# Antibody replacements against a DUF7668 domain-containing protein

The target is a DUF7668 domain-containing protein from Sphingomonadales.

Target sequence: MAEKDDAEHPIPLEWRPLLTNVAAAFVEGDFGLERGIEGVAPVDAETQEWIAESIDAYGETLAPLDPTVWERSCYSWDGANNHWRLLVDLTTVAEPVSDLVLHARLSDTDPPMLTIYAVYVP

Starting antibody Fv, with heavy (HC) and light (LC) chains each numbered sequentially: VH: EVQLVESGGSVVQPGRALRLSCAASGITLRDYYMYWVRQAPGKGLEWLGVIKDGKTSAYYADSVKGRFTISRDNSKNTLYLQMNSLRIEDTAVYYCAKYPSVFISGSNDMDVWGQGTTVTVSS VL: QSVLTQPRSVSGSPGQSVTISCTGTSSKVRVDYFGSWYQQHPGKAPKFMIYDVSKRASGVPDRFSGSKSGNTASLIISGLQAEDEADYYCSSPAVGQPLVFGGGTQLTVL

Backbone model:
């Protein structure tokens, strides 16, 4: 059970497959997640554009997540908005842990829903 | 207590080079993303670049890309800014700053700043 | 032109509230997701105040708060005090650049 405190914590094992699937869709260029991933909301046009432009400006090609991304990726609880904030390092062909970060939120609902906020360099 | 102390600011002529230092105490500099920011007299803050956790390379603002280089010496716990081909518009107070956490957060925040070191470029 | 627009100056009397805005001028910046605020007194380094639009940094009084509407972040200072007289900068990541600052807003307390 994920913590609902003010601290940052490593991404729980049970959430990692969902995030891996999102990253895999981005590797294939599906920044809108239009092919659908169960438990993940589609990405609106403005956010899709931001993601595509940020990856292009970074200048490296995304690759499936390397297991080492989980060493520094984290979540925190946002009680004001009743959701989990997730920050996940992305992998590029050249870099197992790149400077690109996936920012997402996971609702505290049944079933939970993942929403993609951004991909950017922090 | 975390402290950042910049040094190396001076008066130099255009076209010359200068290296600034940022000595860190109370943290292991390697563990944190570190930033350089400058502020020209009477002007606002201008982000210059960042050196990322786990990488030796840095990212730069377009205004300084190709002229400035950020580096660190982990054995001395010190961040550097090498400034080449200095111009009159590089006159500013230069700050180093630290990202808040060893975990990645959702914002580009700088929770600890140095006091600044002044660079004046004049003929 | 800065991609983040702030008013040049705002003013208020002690005990009143003031609002300082920060508007993203293009789709290349999402200040409504990432807006942060810094306070700077003359001759001093900036002080970290607000992050993630509305979260206060450690040690910041709760009379400082943040909100958003569209691609505009707002810093709200209630119960205005003399020591709040300072320059205030917003910041955000932007496409192709990890961080940009707004031009700054000078707050005067009368």
């Amino acid at each position: 059970m994920a913590e609902k405190d003010d601290a940052e914590h490593p991404i729980p094992l049970e959430w990692r497959p969902l995030l891996t699937n999102v990253a895999a869709a981005f590797v294939e260029g599906d920044f809108g997640l239009e092919r659908g991933i169960e438990g993940v909301a589609p990405v609106d046009a403005e956010t899709q554009e931001w993601i595509a432009e940020s990856i292009d400006a970074y200048g490296e090609t995304l690759a499936p997540l390397d297991p080492t991304v989980w060493e520094r990726s984290c979540y925190s609880w946002d009680g004001a908005n009743n959701h989990w904030r997730l920050l996940v390092d992305l992998t590029t062909v050249a870099e197992p842990v790149s400077d690109l970060v996936l920012h997402a939120r996971l609702s505290d609902t049944d079933p939970p829903m993942l929403t993609i906020y951004a991909v950017y360099v922090p | 207590e975390v402290q950042l102390v910049e040094s190396g600011g001076s008066v130099v002529q255009p076209g010359r080079a200068l290296r600034l230092s940022c000595a860190a105490s109370g943290i292991t500099l390697r563990d944190y993303y570190m930033y350089w920011v400058r502020q020209a007299p009477g002007k606002g803050l201008e982000w210059l670049g960042v050196i990322k956790d786990g990488k030796t390379s840095a990212y730069y603002a377009d205004s300084v890309k190709g002229r400035f280089t950020i580096s660190r010496d982990n054995s001395k716990n010190t961040l550097y800014l090498q400034m080449n081909s200095l111009r009159i518009e590089d006159t500013a107070v230069y700050y180093c700053a630290k990202y808040p956490s060893v975990f990645i957060s959702g914002s580009n925040d700088m929770d600890v700043w140095g006091q600044g070191t002044t660079v004046t470029v004049s003929s | 032109q800065s991609v983040l627009t702030q008013p040049r100056s705002v003013s208020g009397s002690p005990g009143q509230s003031v609002t300082i805005s920060c508007t993203g001028t293009s789709s290349k910046v999402r200040v409504d997701y990432f807006g942060s605020w810094y306070q700077q007194h003359p001759g001093k380094a900036p002080k970290f105040m607000i992050y993630d639009v509305s979260k206060r940094a450690s040690g910041v009084p709760d009379r400082f708060s943040g909100s958003k509407s569209g691609n505009t972040a707002s810093l709200i200072i209630s119960g205005l005090q003399a020591e709040d007289e300072a320059d205030y900068y917003c910041s955000s990541p932007a496409v192709g650049q990890p961080l940009v600052f707004g031009g700054g807003t000078q707050l005067t307390v009368l």

All structures and changes in binding described here are computed predictions, and none has been checked by experiment.

## The heavy-chain loops

Trial 1 makes HC I104F in CDR-H3, and the modelled interaction gets weaker. Isoleucine rests against target Leu87 and Val101, whereas phenylalanine lies against target Pro122, and several other HC contacts disappear. The rigid ring probably cannot use the space that suits a smaller, branched side chain.

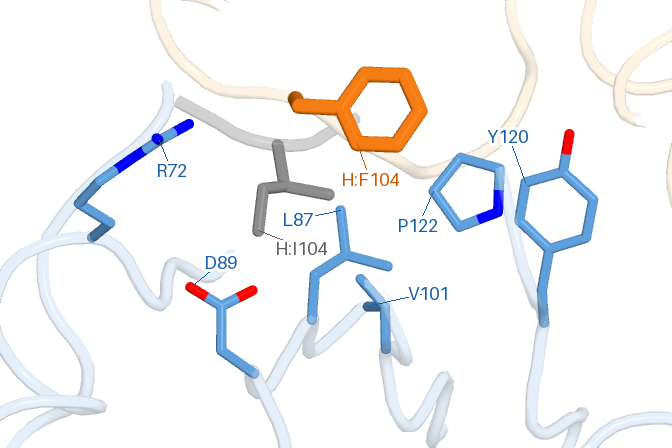
HC I104F, with the old side chain gray, the new one orange, and target residues including Leu87, Val101 and Pro122 blue. Here and below, any dashes link polar atoms that lie close in one sampled model; the text goes by what most predictions agree on, which may be fewer bonds.

Trial 2, HC D53R in CDR-H2, is predicted to be tolerated, with no real gain. Aspartate forms a salt bridge with target Arg72. Arginine instead packs against it and hydrogen bonds to it through its own backbone, but brings two positive charges together. These effects may roughly cancel, and the starting design stays.

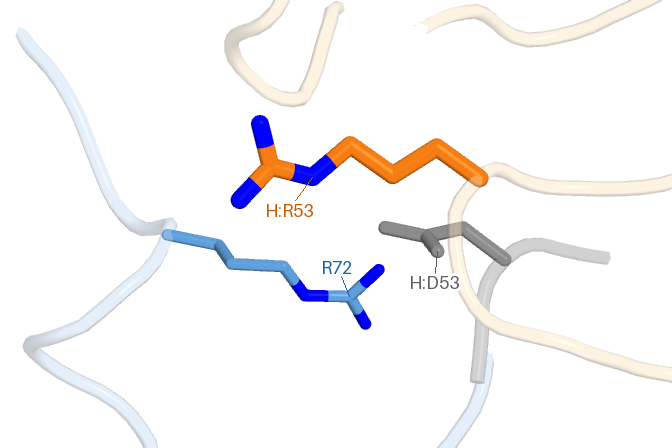
HC D53R beside target Arg72.

In trial 3, HC V102L in CDR-H3 leaves predicted binding about the same. Valine only grazes target Arg72, while the longer leucine reaches target Pro122. Elsewhere, LC Lys55 gains a salt bridge to target Asp78, but HC Tyr59 leaves target Tyr58. The replacement is not kept.

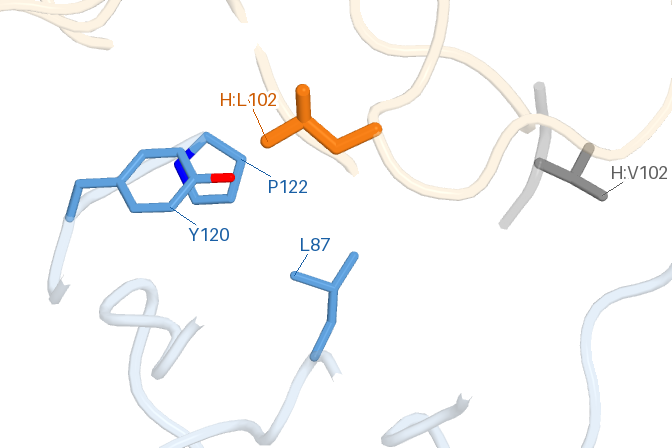
HC V102L with target Leu87, Tyr120 and Pro122, the old binder superimposed on the new pose.

## Light-chain contacts with helix and strand

Trial 4 introduces LC V95I in CDR-L3, and the variant is expected to be a stronger binder. Both side chains sit against Trp50 and Glu53 on a target helix, and the backbone of LC Ser27 gains a hydrogen bond to that tryptophan. Isoleucine's extra carbon plausibly fills the same site more snugly. This becomes the best design so far.

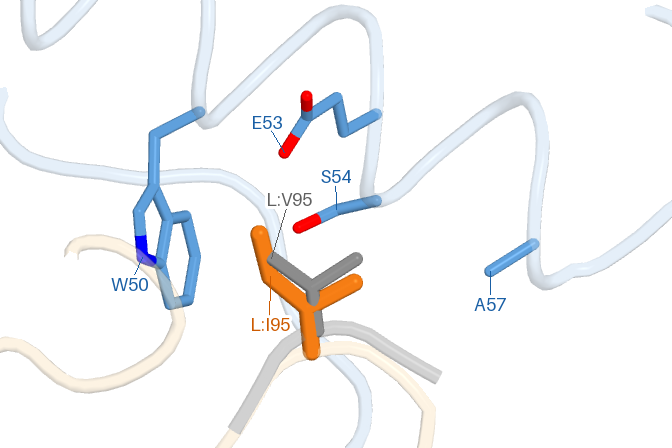
LC V95I with target Trp50, Glu53, Ser54 and Ala57.

Trial 5, LC D52S in CDR-L2, is predicted to be damaging. Aspartate packs against Arg85 on a target strand and pairs with its charge, while the short, neutral serine hardly reaches it. Losing that salt bridge is the likely cost, and aspartate stays.

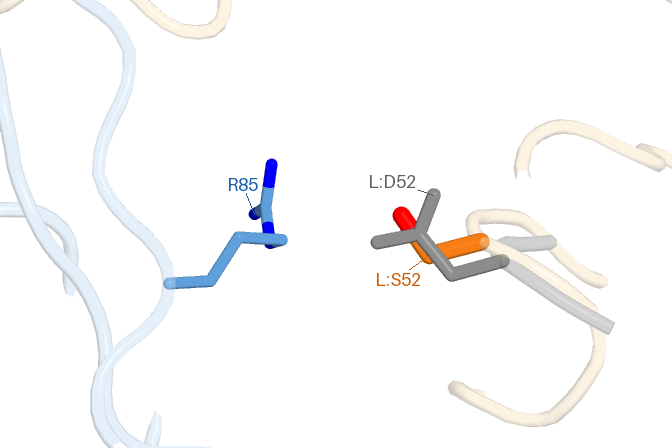
LC D52S beside target Arg85.

## CDR-H3 and CDR-L1

Trial 6 combines HC V102L + I104F and is far inferior by the score. In the best design so far, HC Val102 lies against target Leu87, and HC Ile104 just brushes target Glu8. The variant cannot be placed reliably on the target, so there are no new contacts to interpret. Enlarging two nearby loop residues may crowd them.

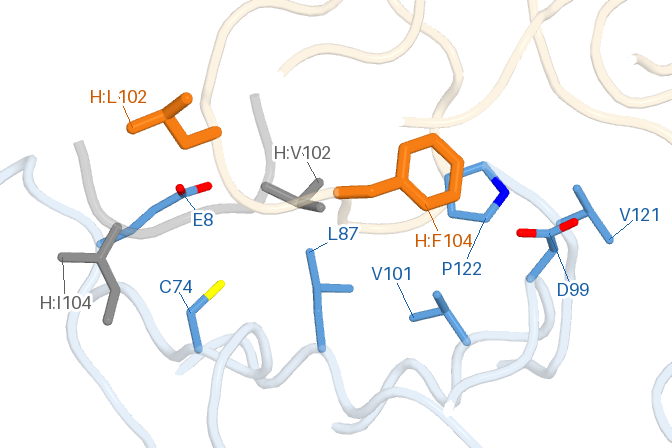
HC V102L + I104F overlaid on the earlier design's pose, with target residues including Glu8, Leu87 and Pro122.

With HC V102P + LC Y33L in trial 7, the modelled interaction weakens. HC Pro102 trades valine's contact with target Leu87 for a backbone hydrogen bond to target Arg72. In CDR-L1, leucine still meets target Tyr117, as tyrosine does. The binder shifts, and LC Arg30 loses its hydrogen bond to target Thr47. Proline may reshape CDR-H3, but neither replacement can be blamed separately.

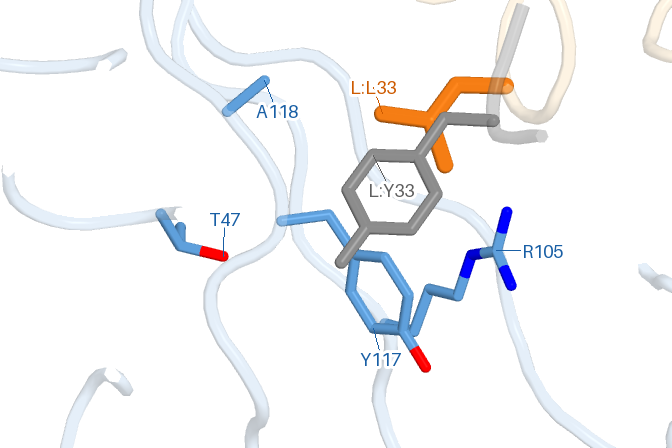
LC Y33L with target Thr47, Arg105, Tyr117 and Ala118.

## CDR-H2 near target Arg72 and Asp99

Trial 8 pairs HC K52L + D53R, which is predicted to be advantageous. HC Lys52 hydrogen bonds to the backbone of target Pro122, whereas leucine rests against target Asp99. At HC position 53, aspartate's salt bridge with target Arg72 gives way to one between arginine and target Glu8. The new arginine also bonds to target Arg72 through its own backbone, despite their like charges.

The binder shifts, and LC Tyr33 gains hydrogen bonding to target Tyr117. HC D53R alone makes little difference in the starting design, so leucine may help arginine find its acidic partner, though HC K52L is never tested alone. Both replacements join LC V95I in the best design so far.

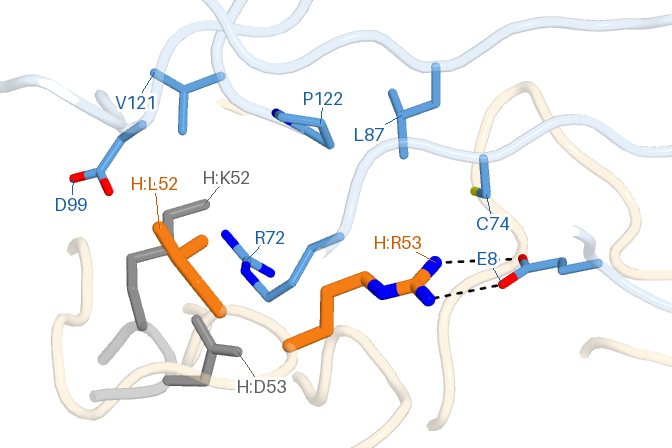
HC K52L + D53R with target residues including Glu8, Arg72, Asp99 and Pro122.

## Contacts across the target's strands and C-terminus

Trial 9 makes HC Y33H + LC F34L, in CDR-H1 and CDR-L1, and a much weaker binder is expected. HC Tyr33 covers target Pro122, while LC Phe34 touches target Trp50, Tyr117 and Ala118. No dependable binding arrangement emerges for the variant. The smaller side chains may give up useful aromatic surface, but their separate effects are unknown.

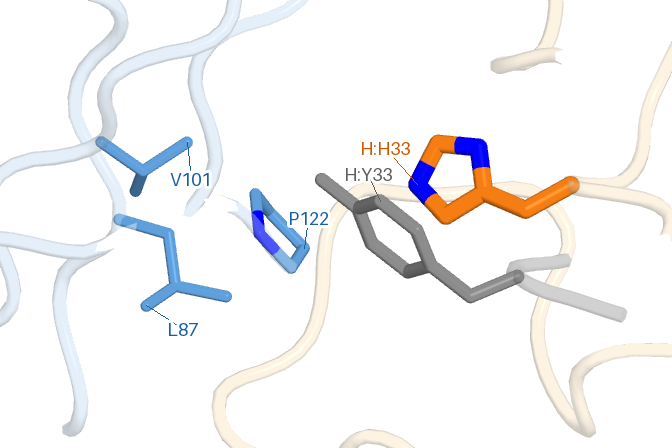
HC Y33H with target Leu87, Val101 and Pro122.

Trial 10 applies HC I104F to the best design so far, and the modelled interaction gets much weaker. Here isoleucine lies against target Arg85 and hydrogen bonds to it through its own backbone. Phenylalanine turns to target Tyr120 and Pro122, and neighbouring HC Phe103 loses target Leu87. As in trial 1, the ring seems to pull this position toward the target's C-terminus at the expense of existing contacts.

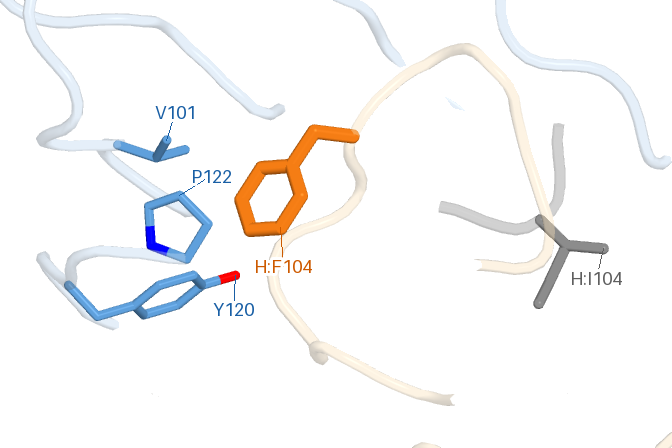
HC I104F with target Val101, Tyr120 and Pro122, the old binder superimposed on the new pose.

Trial 11, HC K55H + F103W, is predicted to be highly damaging. In CDR-H2, lysine forms a salt bridge with target Asp99 and a hydrogen bond to the backbone of target Ser98. Histidine, shorter and mostly neutral, engages target Arg72 instead. In CDR-H3, tryptophan keeps phenylalanine's contact with target Arg85 but not with Leu87. LC Tyr33 also loses its hydrogen bonding to target Tyr117. Lost charge, added bulk or both could be responsible.

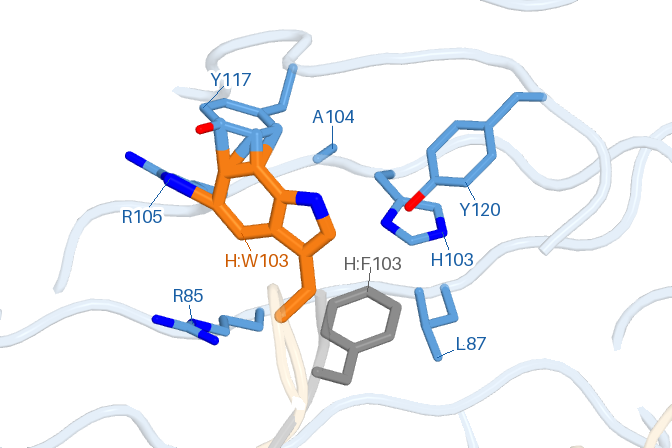
HC F103W with target residues including Arg85, Leu87 and Tyr117.

In trial 12, HC Y59N + F103I is markedly inferior by the score. The CDR-H2 tyrosine hydrogen bonds to target Asp99 and packs against it and Val121, whereas asparagine only skims that valine. HC Ile103 retains target Arg85 and Leu87, adds Cys74 and Ser76, and makes backbone hydrogen bonds. The contacts point to the missing tyrosine as the likelier cost, although the pair does not isolate it.

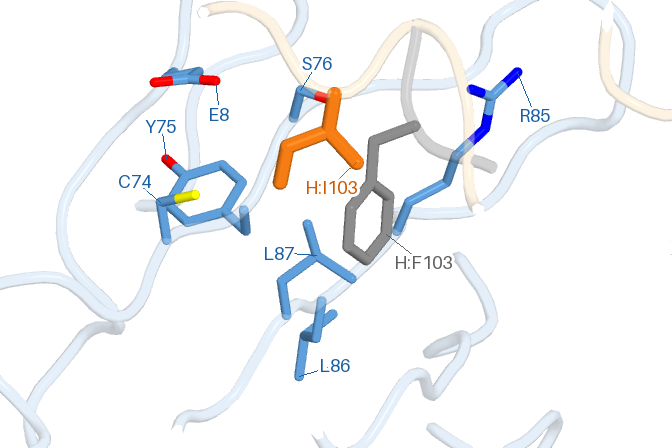
HC F103I with target residues including Cys74, Ser76, Arg85 and Leu87.

## Light-chain loops around target Trp50

Trial 13 makes LC V29A in CDR-L1, and predicted binding falls sharply. Neither residue has a lasting contact with the target. Yet the binder shifts: HC Arg53 loses its salt bridge to target Glu8, HC Phe103 leaves target Leu87, and the LC Tyr33 backbone loses its bond to target Tyr117. Valine probably supports the loop from within, so trimming it could disturb distant contacts.

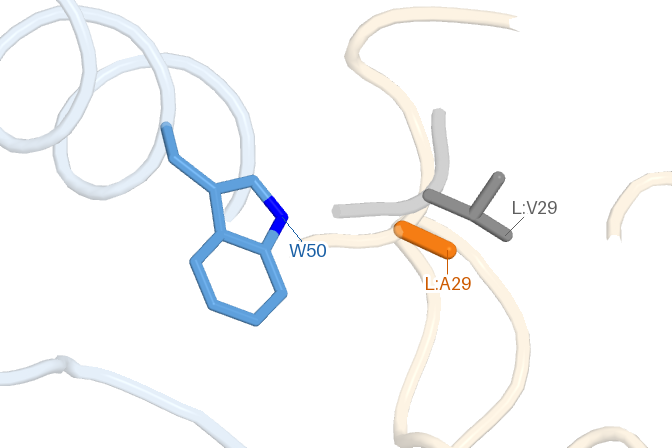
LC V29A with target Trp50.

Trial 14, LC A94V in CDR-L3, comes out about level by the score. Alanine and valine both only graze target Trp50, so the added bulk finds little to cover. HC Phe103 loses target Leu87, while HC Arg53 moves away from the like charge of target Arg72, perhaps compensating. Alanine stays.

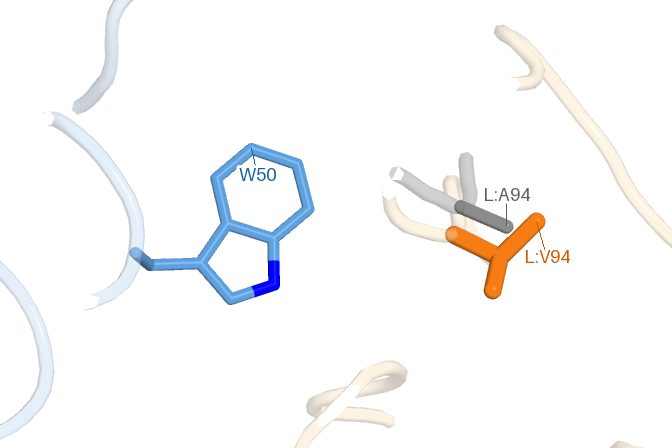
LC A94V with target Trp50.

## CDR-H3 and the neighbouring light-chain loops

HC F103L, in trial 15, is predicted to be tolerated but brings no gain and is not kept. Phenylalanine rests against target Arg85 and Leu87, while leucine makes only glancing contact with target Glu8, Cys74 and Leu87. The ring apparently matters less than its contacts suggest.

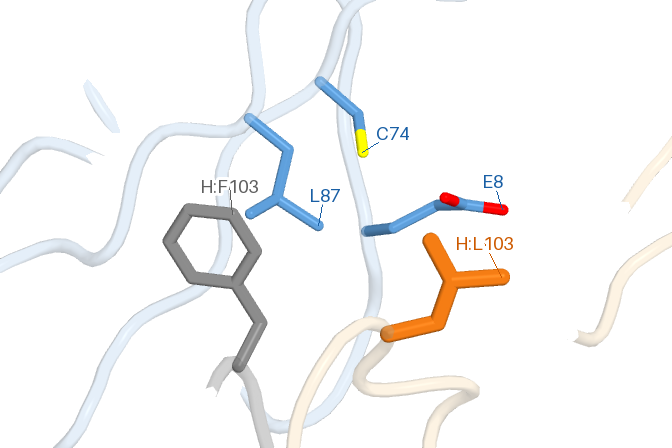
HC F103L with target Glu8, Cys74 and Leu87, the old binder superimposed on the new pose.

Trial 16 combines LC Y33E + I95V, and the variant is expected to be a far weaker binder. Glutamate gains a salt bridge to target Arg105 and still touches and hydrogen bonds to target Tyr117, but the backbone-mediated bonds seen with tyrosine disappear. Valine keeps target Trp50 and Glu53 while losing Ser54. Undoing the gain from trial 4 probably contributes, and glutamate's share is unresolved.

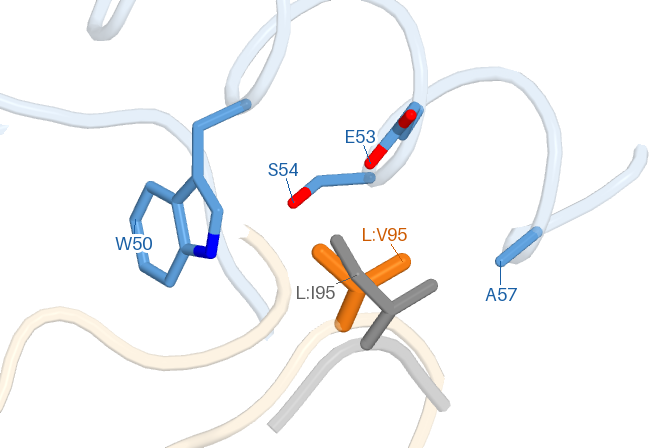
LC I95V with target Trp50, Glu53, Ser54 and Ala57.

Trial 17 makes HC S101I in CDR-H3, and the modelled interaction gets stronger. Neither side chain touches the target consistently, so direct contact does not explain it. Elsewhere, HC Leu52 gains target Val121, HC Val102 gains target Pro122, and HC Arg53 bonds to the backbone of target Arg72. The branched isoleucine may steady the loop and seat the heavy chain better. The replacement is kept.

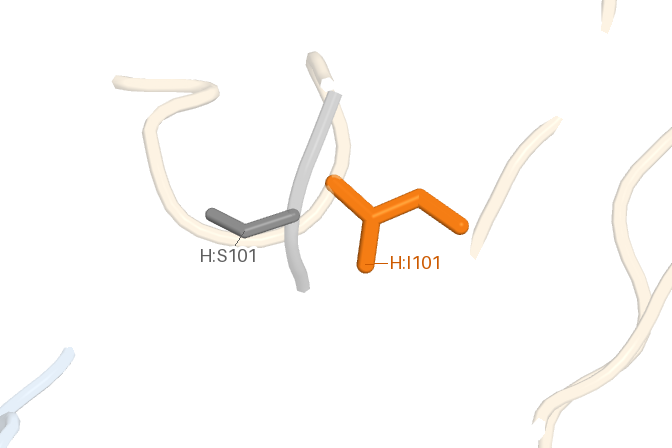
HC S101I, with no target residue near enough to be drawn.

## The whole interface

The best design overall carries HC K52L + D53R + S101I and LC V95I. It is far superior to the start by the score, and its interface is predicted with confidence.

Final sequence: VH: EVQLVESGGSVVQPGRALRLSCAASGITLRDYYMYWVRQAPGKGLEWLGVILRGKTSAYYADSVKGRFTISRDNSKNTLYLQMNSLRIEDTAVYYCAKYPIVFISGSNDMDVWGQGTTVTVSS VL: QSVLTQPRSVSGSPGQSVTISCTGTSSKVRVDYFGSWYQQHPGKAPKFMIYDVSKRASGVPDRFSGSKSGNTASLIISGLQAEDEADYYCSSPAIGQPLVFGGGTQLTVL

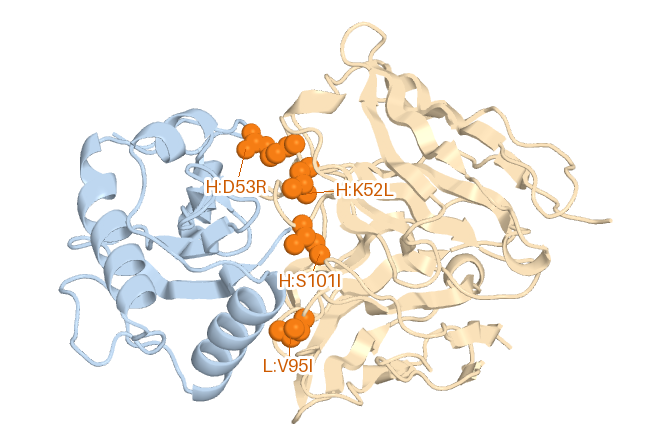
The final complex, with the target pale blue, the binder pale orange and side chains that differ from the start as orange spheres.

On the light chain, the predictions favor isoleucine over valine at position 95, against target Trp50, Glu53 and Ser54. They also favor an acid at LC 52, whose salt-bridge partner is target Arg85 at the start and Arg105 at the end. Keeping aromatic LC Tyr33 and LC Phe34 near target Tyr117 looks prudent, although both were changed only in pairs.

On the heavy chain, they favor leucine at 52 together with arginine at 53, reaching target Asp99, Val121 and Glu8. Paired trials also suggest keeping positive HC Lys55 and hydrogen-bonding HC Tyr59 at target Asp99, and HC Tyr33 against target Pro122. HC 103 accepts either phenylalanine or leucine. Branched hydrophobic residues at HC 101 and LC 29 are favored even without steady target contact, probably as loop supports.

The clearest things to avoid, by these predictions, are phenylalanine in place of HC Ile104, neutral serine in place of LC Asp52, and trimming LC Val29 to alanine.